The target was a protein from Sphingobacteriaceae annotated as an alpha/beta hydrolase, and the sequence used may be only one domain of it.

Target sequence: MQMKFMISSFILLAGFLLKTNAQDINGTWSGLIQVPQIELPLVLHVDEVDGKYQASVDSPKQEKFGIPVDTLTFENNKLRFVLLKLSSVYEGKIVQKDSIEGTFTQRGAAIPLNLGKVKD

The binder was a 119-residue nanobody, numbered sequentially here rather than by an antibody scheme.

Starting design: QVQLVESGGGLVQAGGSLRLSCAASGSISSVIFMGWYRQAPGKQRELVAAIEANGTLVYADSVKGRFTISRDNAKNTVYLQMNSLKPGDTAVYYCNLIPYVRRRTPEYWGQGTQVTVSS

This is the structural model for those sequences.
Amino acid sequence: MQMKFMISSFILLAGFLLKTNAQDINGTWSGLIQVPQIELPLVLHVDEVDGKYQASVDSPKQEKFGIPVDTLTFENNKLRFVLLKLSSVYEGKIVQKDSIEGTFTQRGAAIPLNLGKVKD
Amino acid sequence: QVQLVESGGGLVQAGGSLRLSCAASGSISSVIFMGWYRQAPGKQRELVAAIEANGTLVYADSVKGRFTISRDNAKNTVYLQMNSLKPGDTAVYYCNLIPYVRRRTPEYWGQGTQVTVSS
Repeated sequence: MQMKFMISSFILLAGFLLKTNAQDINGTWSGLIQVPQIELPLVLHVDEVDGKYQASVDSPKQEKFGIPVDTLTFENNKLRFVLLKLSSVYEGKIVQKDSIEGTFTQRGAAIPLNLGKVKD
Repeated sequence: QVQLVESGGGLVQAGGSLRLSCAASGSISSVIFMGWYRQAPGKQRELVAAIEANGTLVYADSVKGRFTISRDNAKNTVYLQMNSLKPGDTAVYYCNLIPYVRRRTPEYWGQGTQVTVSS
């Protein structure tokens, strides 16, 4: 673990920005991957540290936990995350404050996957 | 450790109804997945119905319109209302729970309850 440091003084030079993200995606999200003869819950953990998202994925029925998300972007209510270890990508869109509709693609096979926010 | 105890199974005539209950020894108010599976002799265990974390209900095609999953968080209990039962619904029914436990998602199964539907 490394401590990263330095906050950029970038703000002092920036012009006025009106970009806002109406939806906070921090927290735990889950959905159900449904393929013939098997249903697999998928759990996405999202944290924001120093303005950047960090995320990991669990697949509890496969006893796999803490799979790192290699890339996560969230812009214009669209979520995309990449799992290199699984050759997988997720692409989805916020449809309600705690619901995302999207597609999980693994090694070229695309499967619908909707995520709901898990309440504490 | 959470324990799951199913009840409500038994012998019923085709067209009849049964209500299964799954009592959990812990809270079910915050879960990743909870539901009912069934397994008939010589077949693989299959999902019957489930409740996802956001409350979305999932049903196998073979039971849609006949079975209803529900829960009572105050009693830590999950229900399966089974109406218009058919001989093909004969199976052992298992309760399954994946609670949300801070950064952990352990999975629990009940011991099962037999449902037998006669002609």

The site lay mostly on the target's strands, including Thr28, Ser30, Leu32, Pro41, Val43, His45, Asp47 and Asp58. It also took in helical Pro60 and Lys61, and loop residues Phe65 and Val118 to Asp120. All structures and changes in binding were computed from predicted interfaces, not measured. Each round was compared with the reference, the best design up to that point.

## Round 1: Ser30Trp

Ser30Trp, in CDR1, scored far below the starting design. The binder's serine had hydrogen-bonded to the backbone of target Lys119, and with tryptophan no reliable complex was predicted. A bulky ring probably could not replace a small hydroxyl so near the target's main chain.

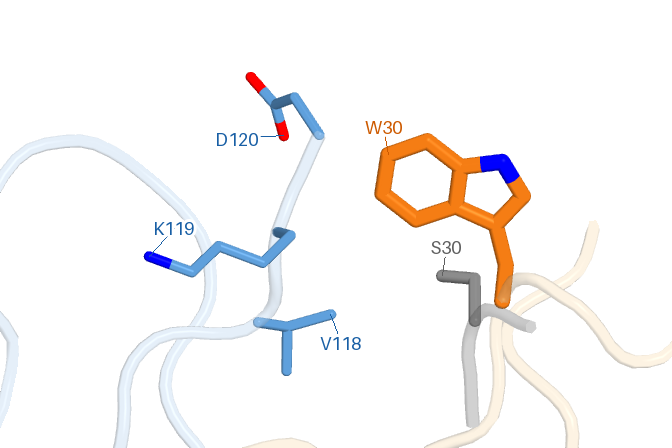
Ser30Trp beside target Val118, Lys119 and Asp120, with the old side chain gray, the new one orange and target residues blue. Here and below, any dashes link polar atoms that lie close in one sampled model; the text follows the consensus of the predictions, so the two can differ.

## Round 2: Tyr100Asp

Tyr100Asp, in CDR3, scored far above the starting design and became the reference. Tyrosine had rested against target Thr28 and Val118, whereas aspartate hydrogen-bonded to Thr28. Binder Thr105 also gained a hydrogen bond to target Asp58. A short acceptor seemed to suit the threonine hydroxyl better than a ring did, and may have let the loop settle differently.

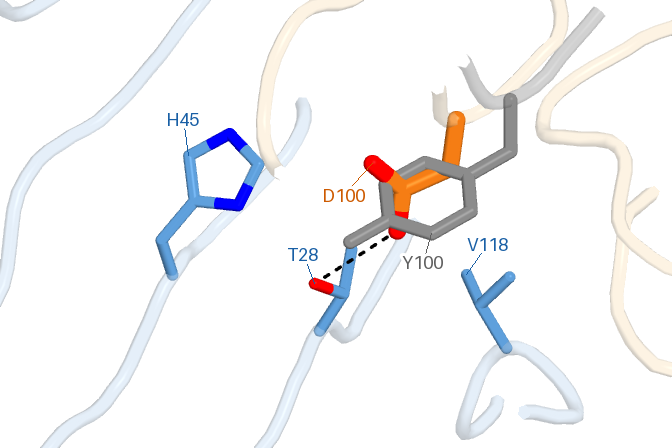
Tyr100Asp with target Thr28, His45 and Val118.

## Round 3: Ser30Glu + Asn96Ile

Ser30Glu + Asn96Ile fell far below the reference, and its placement on the target was uncertain. Binder Ser30 had bonded to the backbone of target Lys119 and Asp120, and Asn96 in CDR3 to target Lys61. Glutamate lacks serine's donor hydroxyl and isoleucine's side chain cannot hydrogen-bond, so either swap could have been responsible.

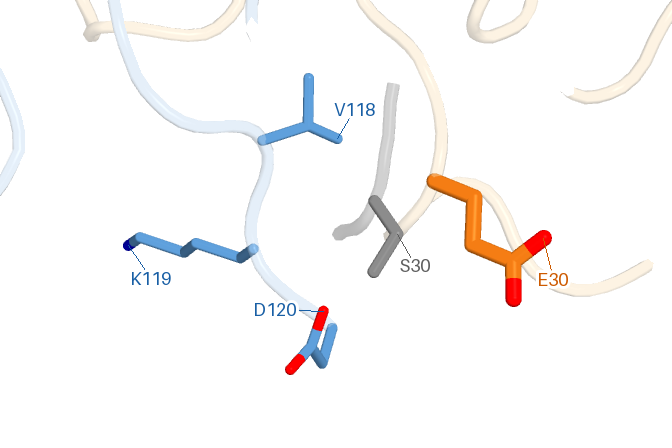
Ser30Glu, laid onto the reference pose, with target Val118, Lys119 and Asp120.

## Round 4: Ile28Val + Glu52Gln

Ile28Val + Glu52Gln scored above the reference and replaced it, with Asp100 retained. Binder position 28, in CDR1, had no lasting target contact before or after. In CDR2, glutamine kept glutamate's packing against target Leu32 but lost its hydrogen bond to that residue's backbone, while binder Ile98 picked up contact with target Pro41. A neutral amide may be easier to bury beside leucine, but neither swap was tested alone.

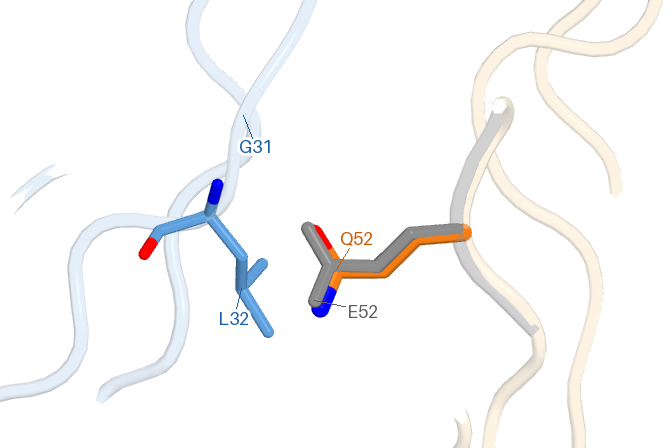
Glu52Gln with target Gly31 and Leu32.

## Round 5: Ile32Tyr + Asn54Ser

Ile32Tyr + Asn54Ser scored far below the new reference. Binder Ile32, in CDR1, had nestled among target Ser30, Val43 and Val118, and tyrosine kept only Val43. In CDR2, Ser54 stayed against target Gly116 and added a backbone hydrogen bond to target Ser30.

The binder shifted, bringing its Gln52 against target Gly31 and its Val101 against target Asp58 and Phe65. It lost the bonds to target Lys119 and Thr28, and its Phe33 left target Lys61. The larger ring may have forced the move, though the serine could have contributed.

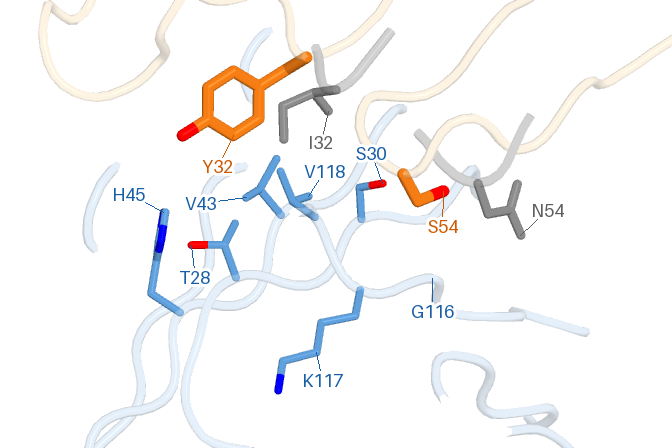
Ile32Tyr + Asn54Ser with target Thr28, Ser30, Val43, His45, Gly116, Lys117 and Val118.

## Round 6: Ile32Val + Phe33Ser

With Ile32Val + Phe33Ser, the design dropped far below the reference and had no dependable docked position. Binder Phe33 had spanned target Leu32, Pro41 and Lys61, next to the patch covered by Ile32. Shrinking both CDR1 residues probably removed too much nonpolar surface, but their shares could not be separated.

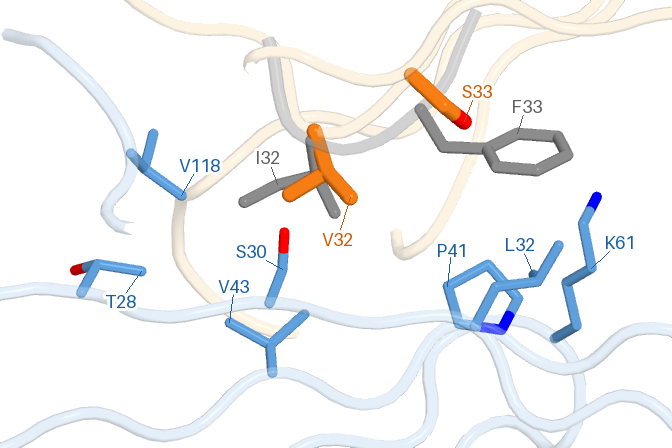
Ile32Val + Phe33Ser, laid onto the reference pose, with target Thr28, Ser30, Leu32, Pro41, Val43, Lys61 and Val118.

## Round 7: Val31Ile + Ile98Leu

Val31Ile + Ile98Leu scored far below the reference. Binder position 31, in CDR1, only grazed target Val118 with either side chain. In CDR3, Leu98 kept isoleucine's contacts with target Pro41 and Pro60 but missed Lys61, as did binder Phe33. Binder Arg103 lost its packing on target His45 and its salt bridge to Asp47, and Arg102 took over only the histidine contact. The losses pointed toward CDR3 without isolating the cause.

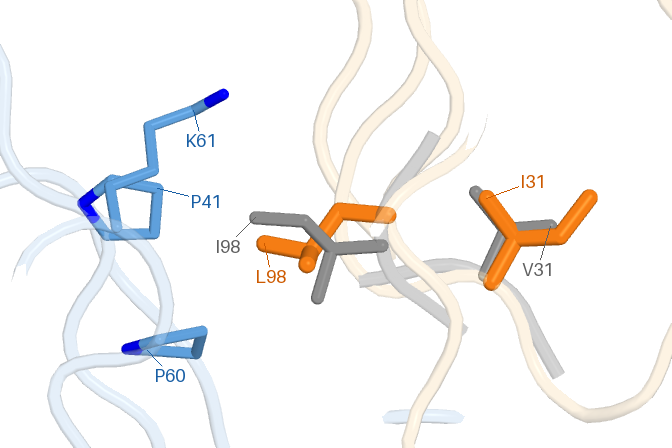
Val31Ile + Ile98Leu with target Pro41, Pro60 and Lys61.

## Round 8: Glu107Asp

Glu107Asp, in CDR3, scored about level with the reference and was not carried forward. The shorter acid kept the salt bridge to target Lys61, although framework Tyr37 of the binder lost its hydrogen bond to that lysine. Charge appeared to matter more here than reach.

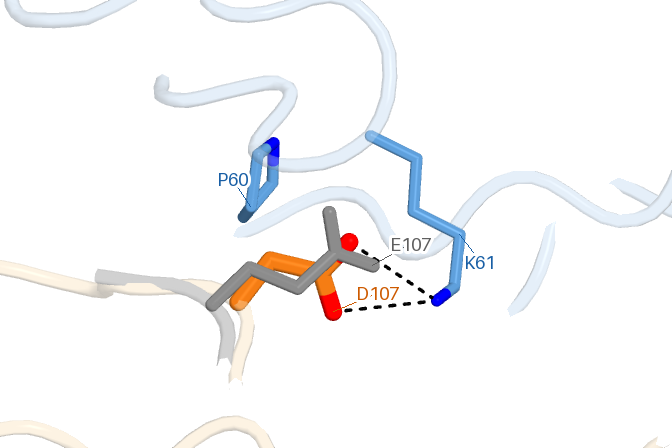
Glu107Asp with target Pro60 and Lys61.

## Round 9: Ile98Leu

On its own, Ile98Leu landed far below the reference. The pose moved and the pattern of round 7 returned: binder Leu98 and Phe33 missed target Lys61, and Arg103 left target His45 and Asp47 while Arg102 reached His45. This swap was therefore enough to account for that earlier drop. Since leucine and isoleucine are the same size, the position of the branch probably governed the fit against the prolines and lysine.

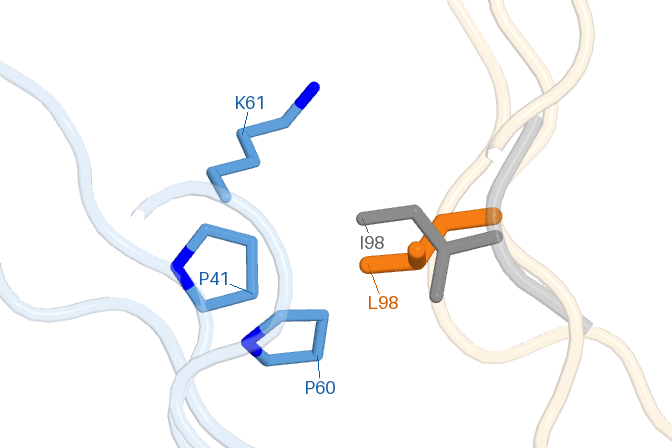
Ile98Leu with target Pro41, Pro60 and Lys61.

## Round 10: Val31Ile + Phe33Ile

Val31Ile + Phe33Ile scored far below the reference, and no trustworthy pose emerged. Binder Val31 had been marginal to the interface, whereas Phe33 had covered target Leu32, Pro41 and Lys61. Losing the ring was the likelier cause, though the pair could not establish that.

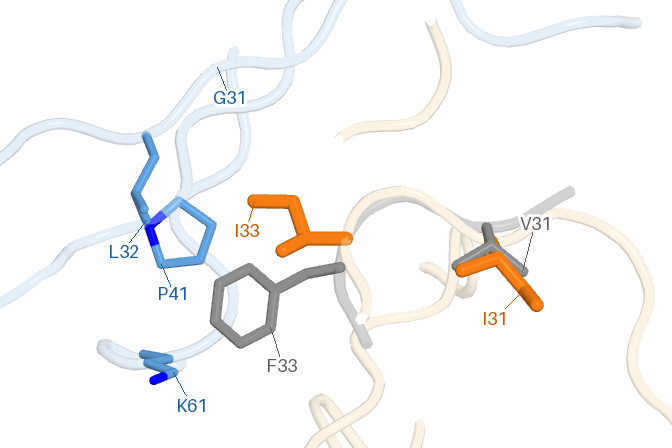
Val31Ile + Phe33Ile with target Gly31, Leu32, Pro41 and Lys61.

## Round 11: Asn54Gly + Arg103Tyr

Asn54Gly + Arg103Tyr came in far below the reference. Glycine only brushed target Gly116 and Lys117, where asparagine had leaned on Gly116. Tyr103 made no stable contact, giving up arginine's hold on target His45 and Asp47.

Binder Arg102 took over both partners and Thr105 reached target Phe65, but binder Ile32 lost target Ser30 and Val118, and Phe33 lost target Lys61. Replacing the salt bridge was evidently not enough, perhaps because CDR1 packing had loosened. Neither swap could be singled out.

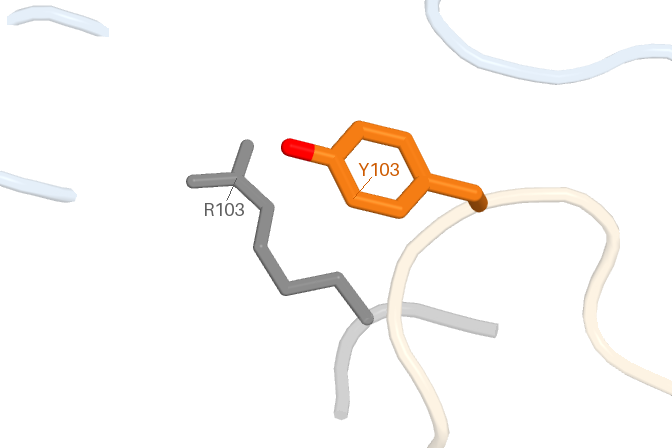
Arg103Tyr, with the earlier binder laid onto the new pose and no target residue near enough to draw.

## Round 12: Phe33Ile

Phe33Ile alone scored far below the reference. Isoleucine still touched target Leu32 and Pro41 but no longer reached Lys61. Being hydrophobic was apparently insufficient, and the broad ring seemed necessary to extend to the lysine. This also supported the reading of round 10.

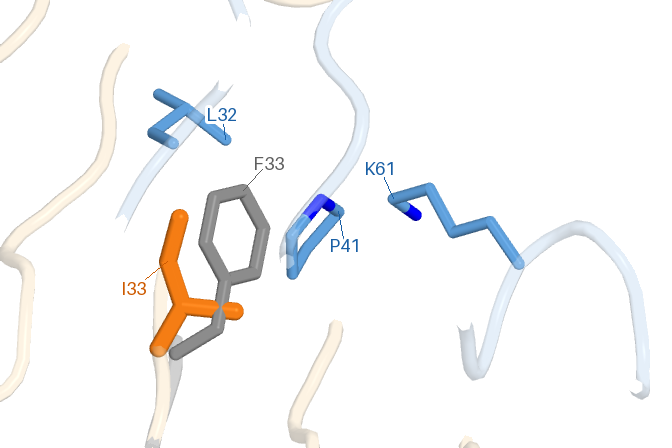
Phe33Ile with target Leu32, Pro41 and Lys61.

## Round 13: Ile32Glu

Ile32Glu put the design far below the reference and left the complex poorly defined. Isoleucine had filled the space by target Ser30, Val43 and Val118. A carboxylate there would probably have to shed water beside the valines, with no positive partner to compensate.

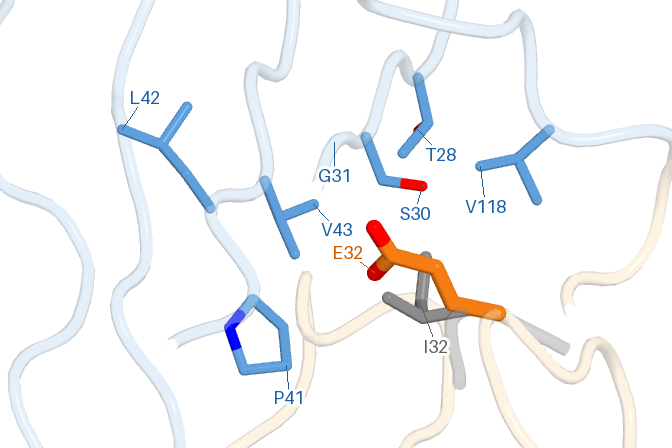
Ile32Glu, laid onto the reference pose, with target Thr28, Ser30, Gly31, Pro41, Leu42, Val43 and Val118.

## Round 14: Ile32Ala + Glu107Arg

Ile32Ala + Glu107Arg scored far below the reference, with no credible binding arrangement predicted. Alanine removed most of the side chain that had met target Val43 and Val118. Arginine put a positive charge where glutamate had paired with target Lys61. A cavity, repulsion or both could explain the result.

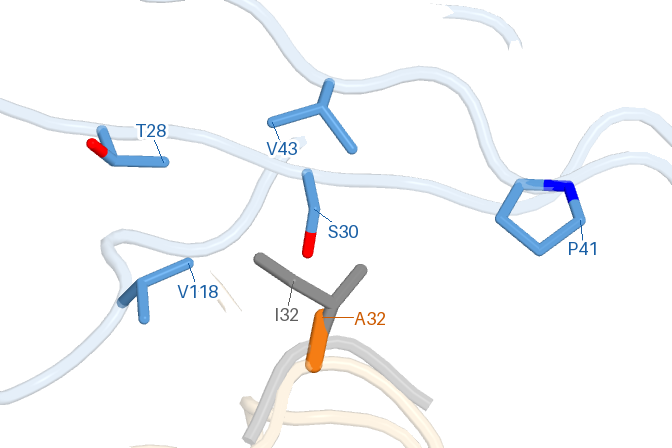
Ile32Ala, laid onto the reference pose, with target Thr28, Ser30, Pro41, Val43 and Val118.

## Round 15: Gln52Thr + Thr105Glu

Gln52Thr + Thr105Glu finished far below the reference and could not be placed with confidence. Binder Gln52 had lain against target Leu32, while Thr105, in CDR3, had touched target Val43 and hydrogen-bonded to target Asp58. Glutamate might have repelled that aspartate, and the shorter threonine might have fallen short of the leucine. Neither was tested separately.

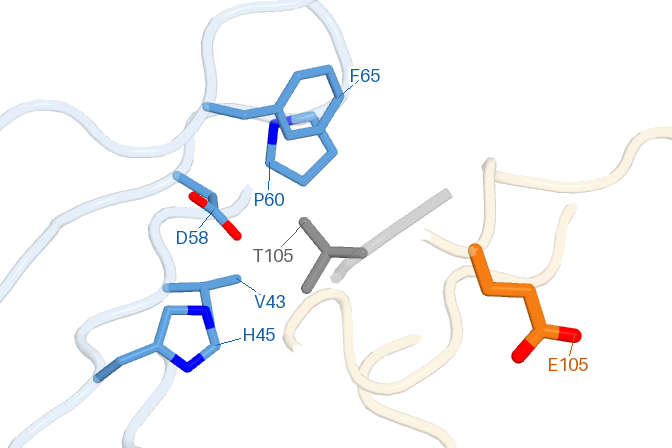
Thr105Glu, laid onto the reference pose, with target Val43, His45, Asp58, Pro60 and Phe65.

## Round 16: Ser29Ala + Ile32Leu

Ser29Ala + Ile32Leu scored far below the reference. In CDR1, alanine lost serine's faint contact with target Lys119 and Asp120, and leucine kept target Val43 and Val118 but not target Ser30. The binder moved, and its Arg104 met target Phe65. Its Phe33, Asp100 and Arg103 lost their contact with Lys61, bond to Thr28 and packing on His45, respectively. Altered branching at position 32 was a plausible cause, although the alanine could not be excluded.

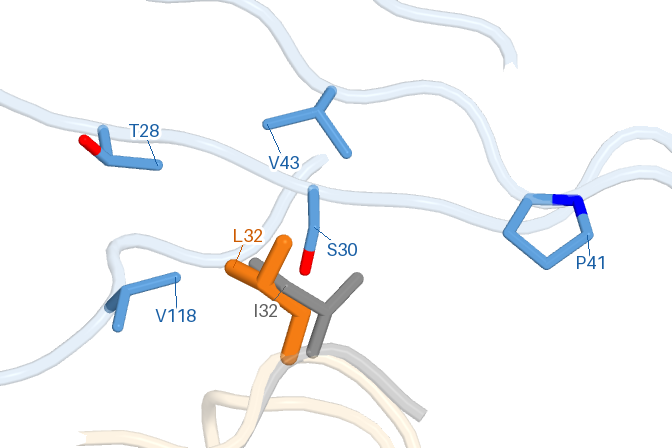
Ile32Leu with target Thr28, Ser30, Pro41, Val43 and Val118.

## The final design

The best design came from round 4 and carried Ile28Val + Glu52Gln + Tyr100Asp. It scored far above the start, with a confidently predicted interface.

Final sequence: QVQLVESGGGLVQAGGSLRLSCAASGSVSSVIFMGWYRQAPGKQRELVAAIQANGTLVYADSVKGRFTISRDNAKNTVYLQMNSLKPGDTAVYYCNLIPDVRRRTPEYWGQGTQVTVSS

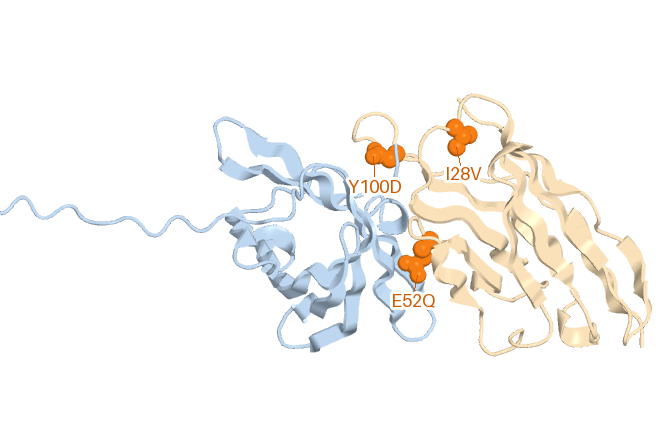
The final complex, with the target pale blue, the binder pale orange and the side chains that differ from the start as orange spheres.

## What the predictions favored

The predictions favored closely fitted nonpolar side chains on the binder: Ile32 against target Ser30, Val43 and Val118, Phe33 across target Leu32, Pro41 and Lys61, and Ile98 against target Pro41, Pro60 and Lys61. Even Phe33Ile and Ile98Leu sharply reduced predicted binding. Every design altered at position 32 also scored far lower, though only glutamate was tried alone.

Around this core, the favored binder had a small hydroxyl at position 30 for the backbone of target Lys119, and a short acceptor at 100 for target Thr28, the clearest single gain. Target Lys61 was met by binder Tyr37, Asn96 and an acid at 107, where either length served. Binder Gln52 by target Leu32, Arg103 by target His45 and Asp47, and Thr105 by target Asp58 were supported less directly, through paired swaps.

The predictions argued against bulk at binder position 30, negative charge at 32, loss of the ring at 33 and altered branching at 98. They also disfavored trading established contacts for new ones, since every variant in which binder Phe33 left target Lys61 scored far below the reference.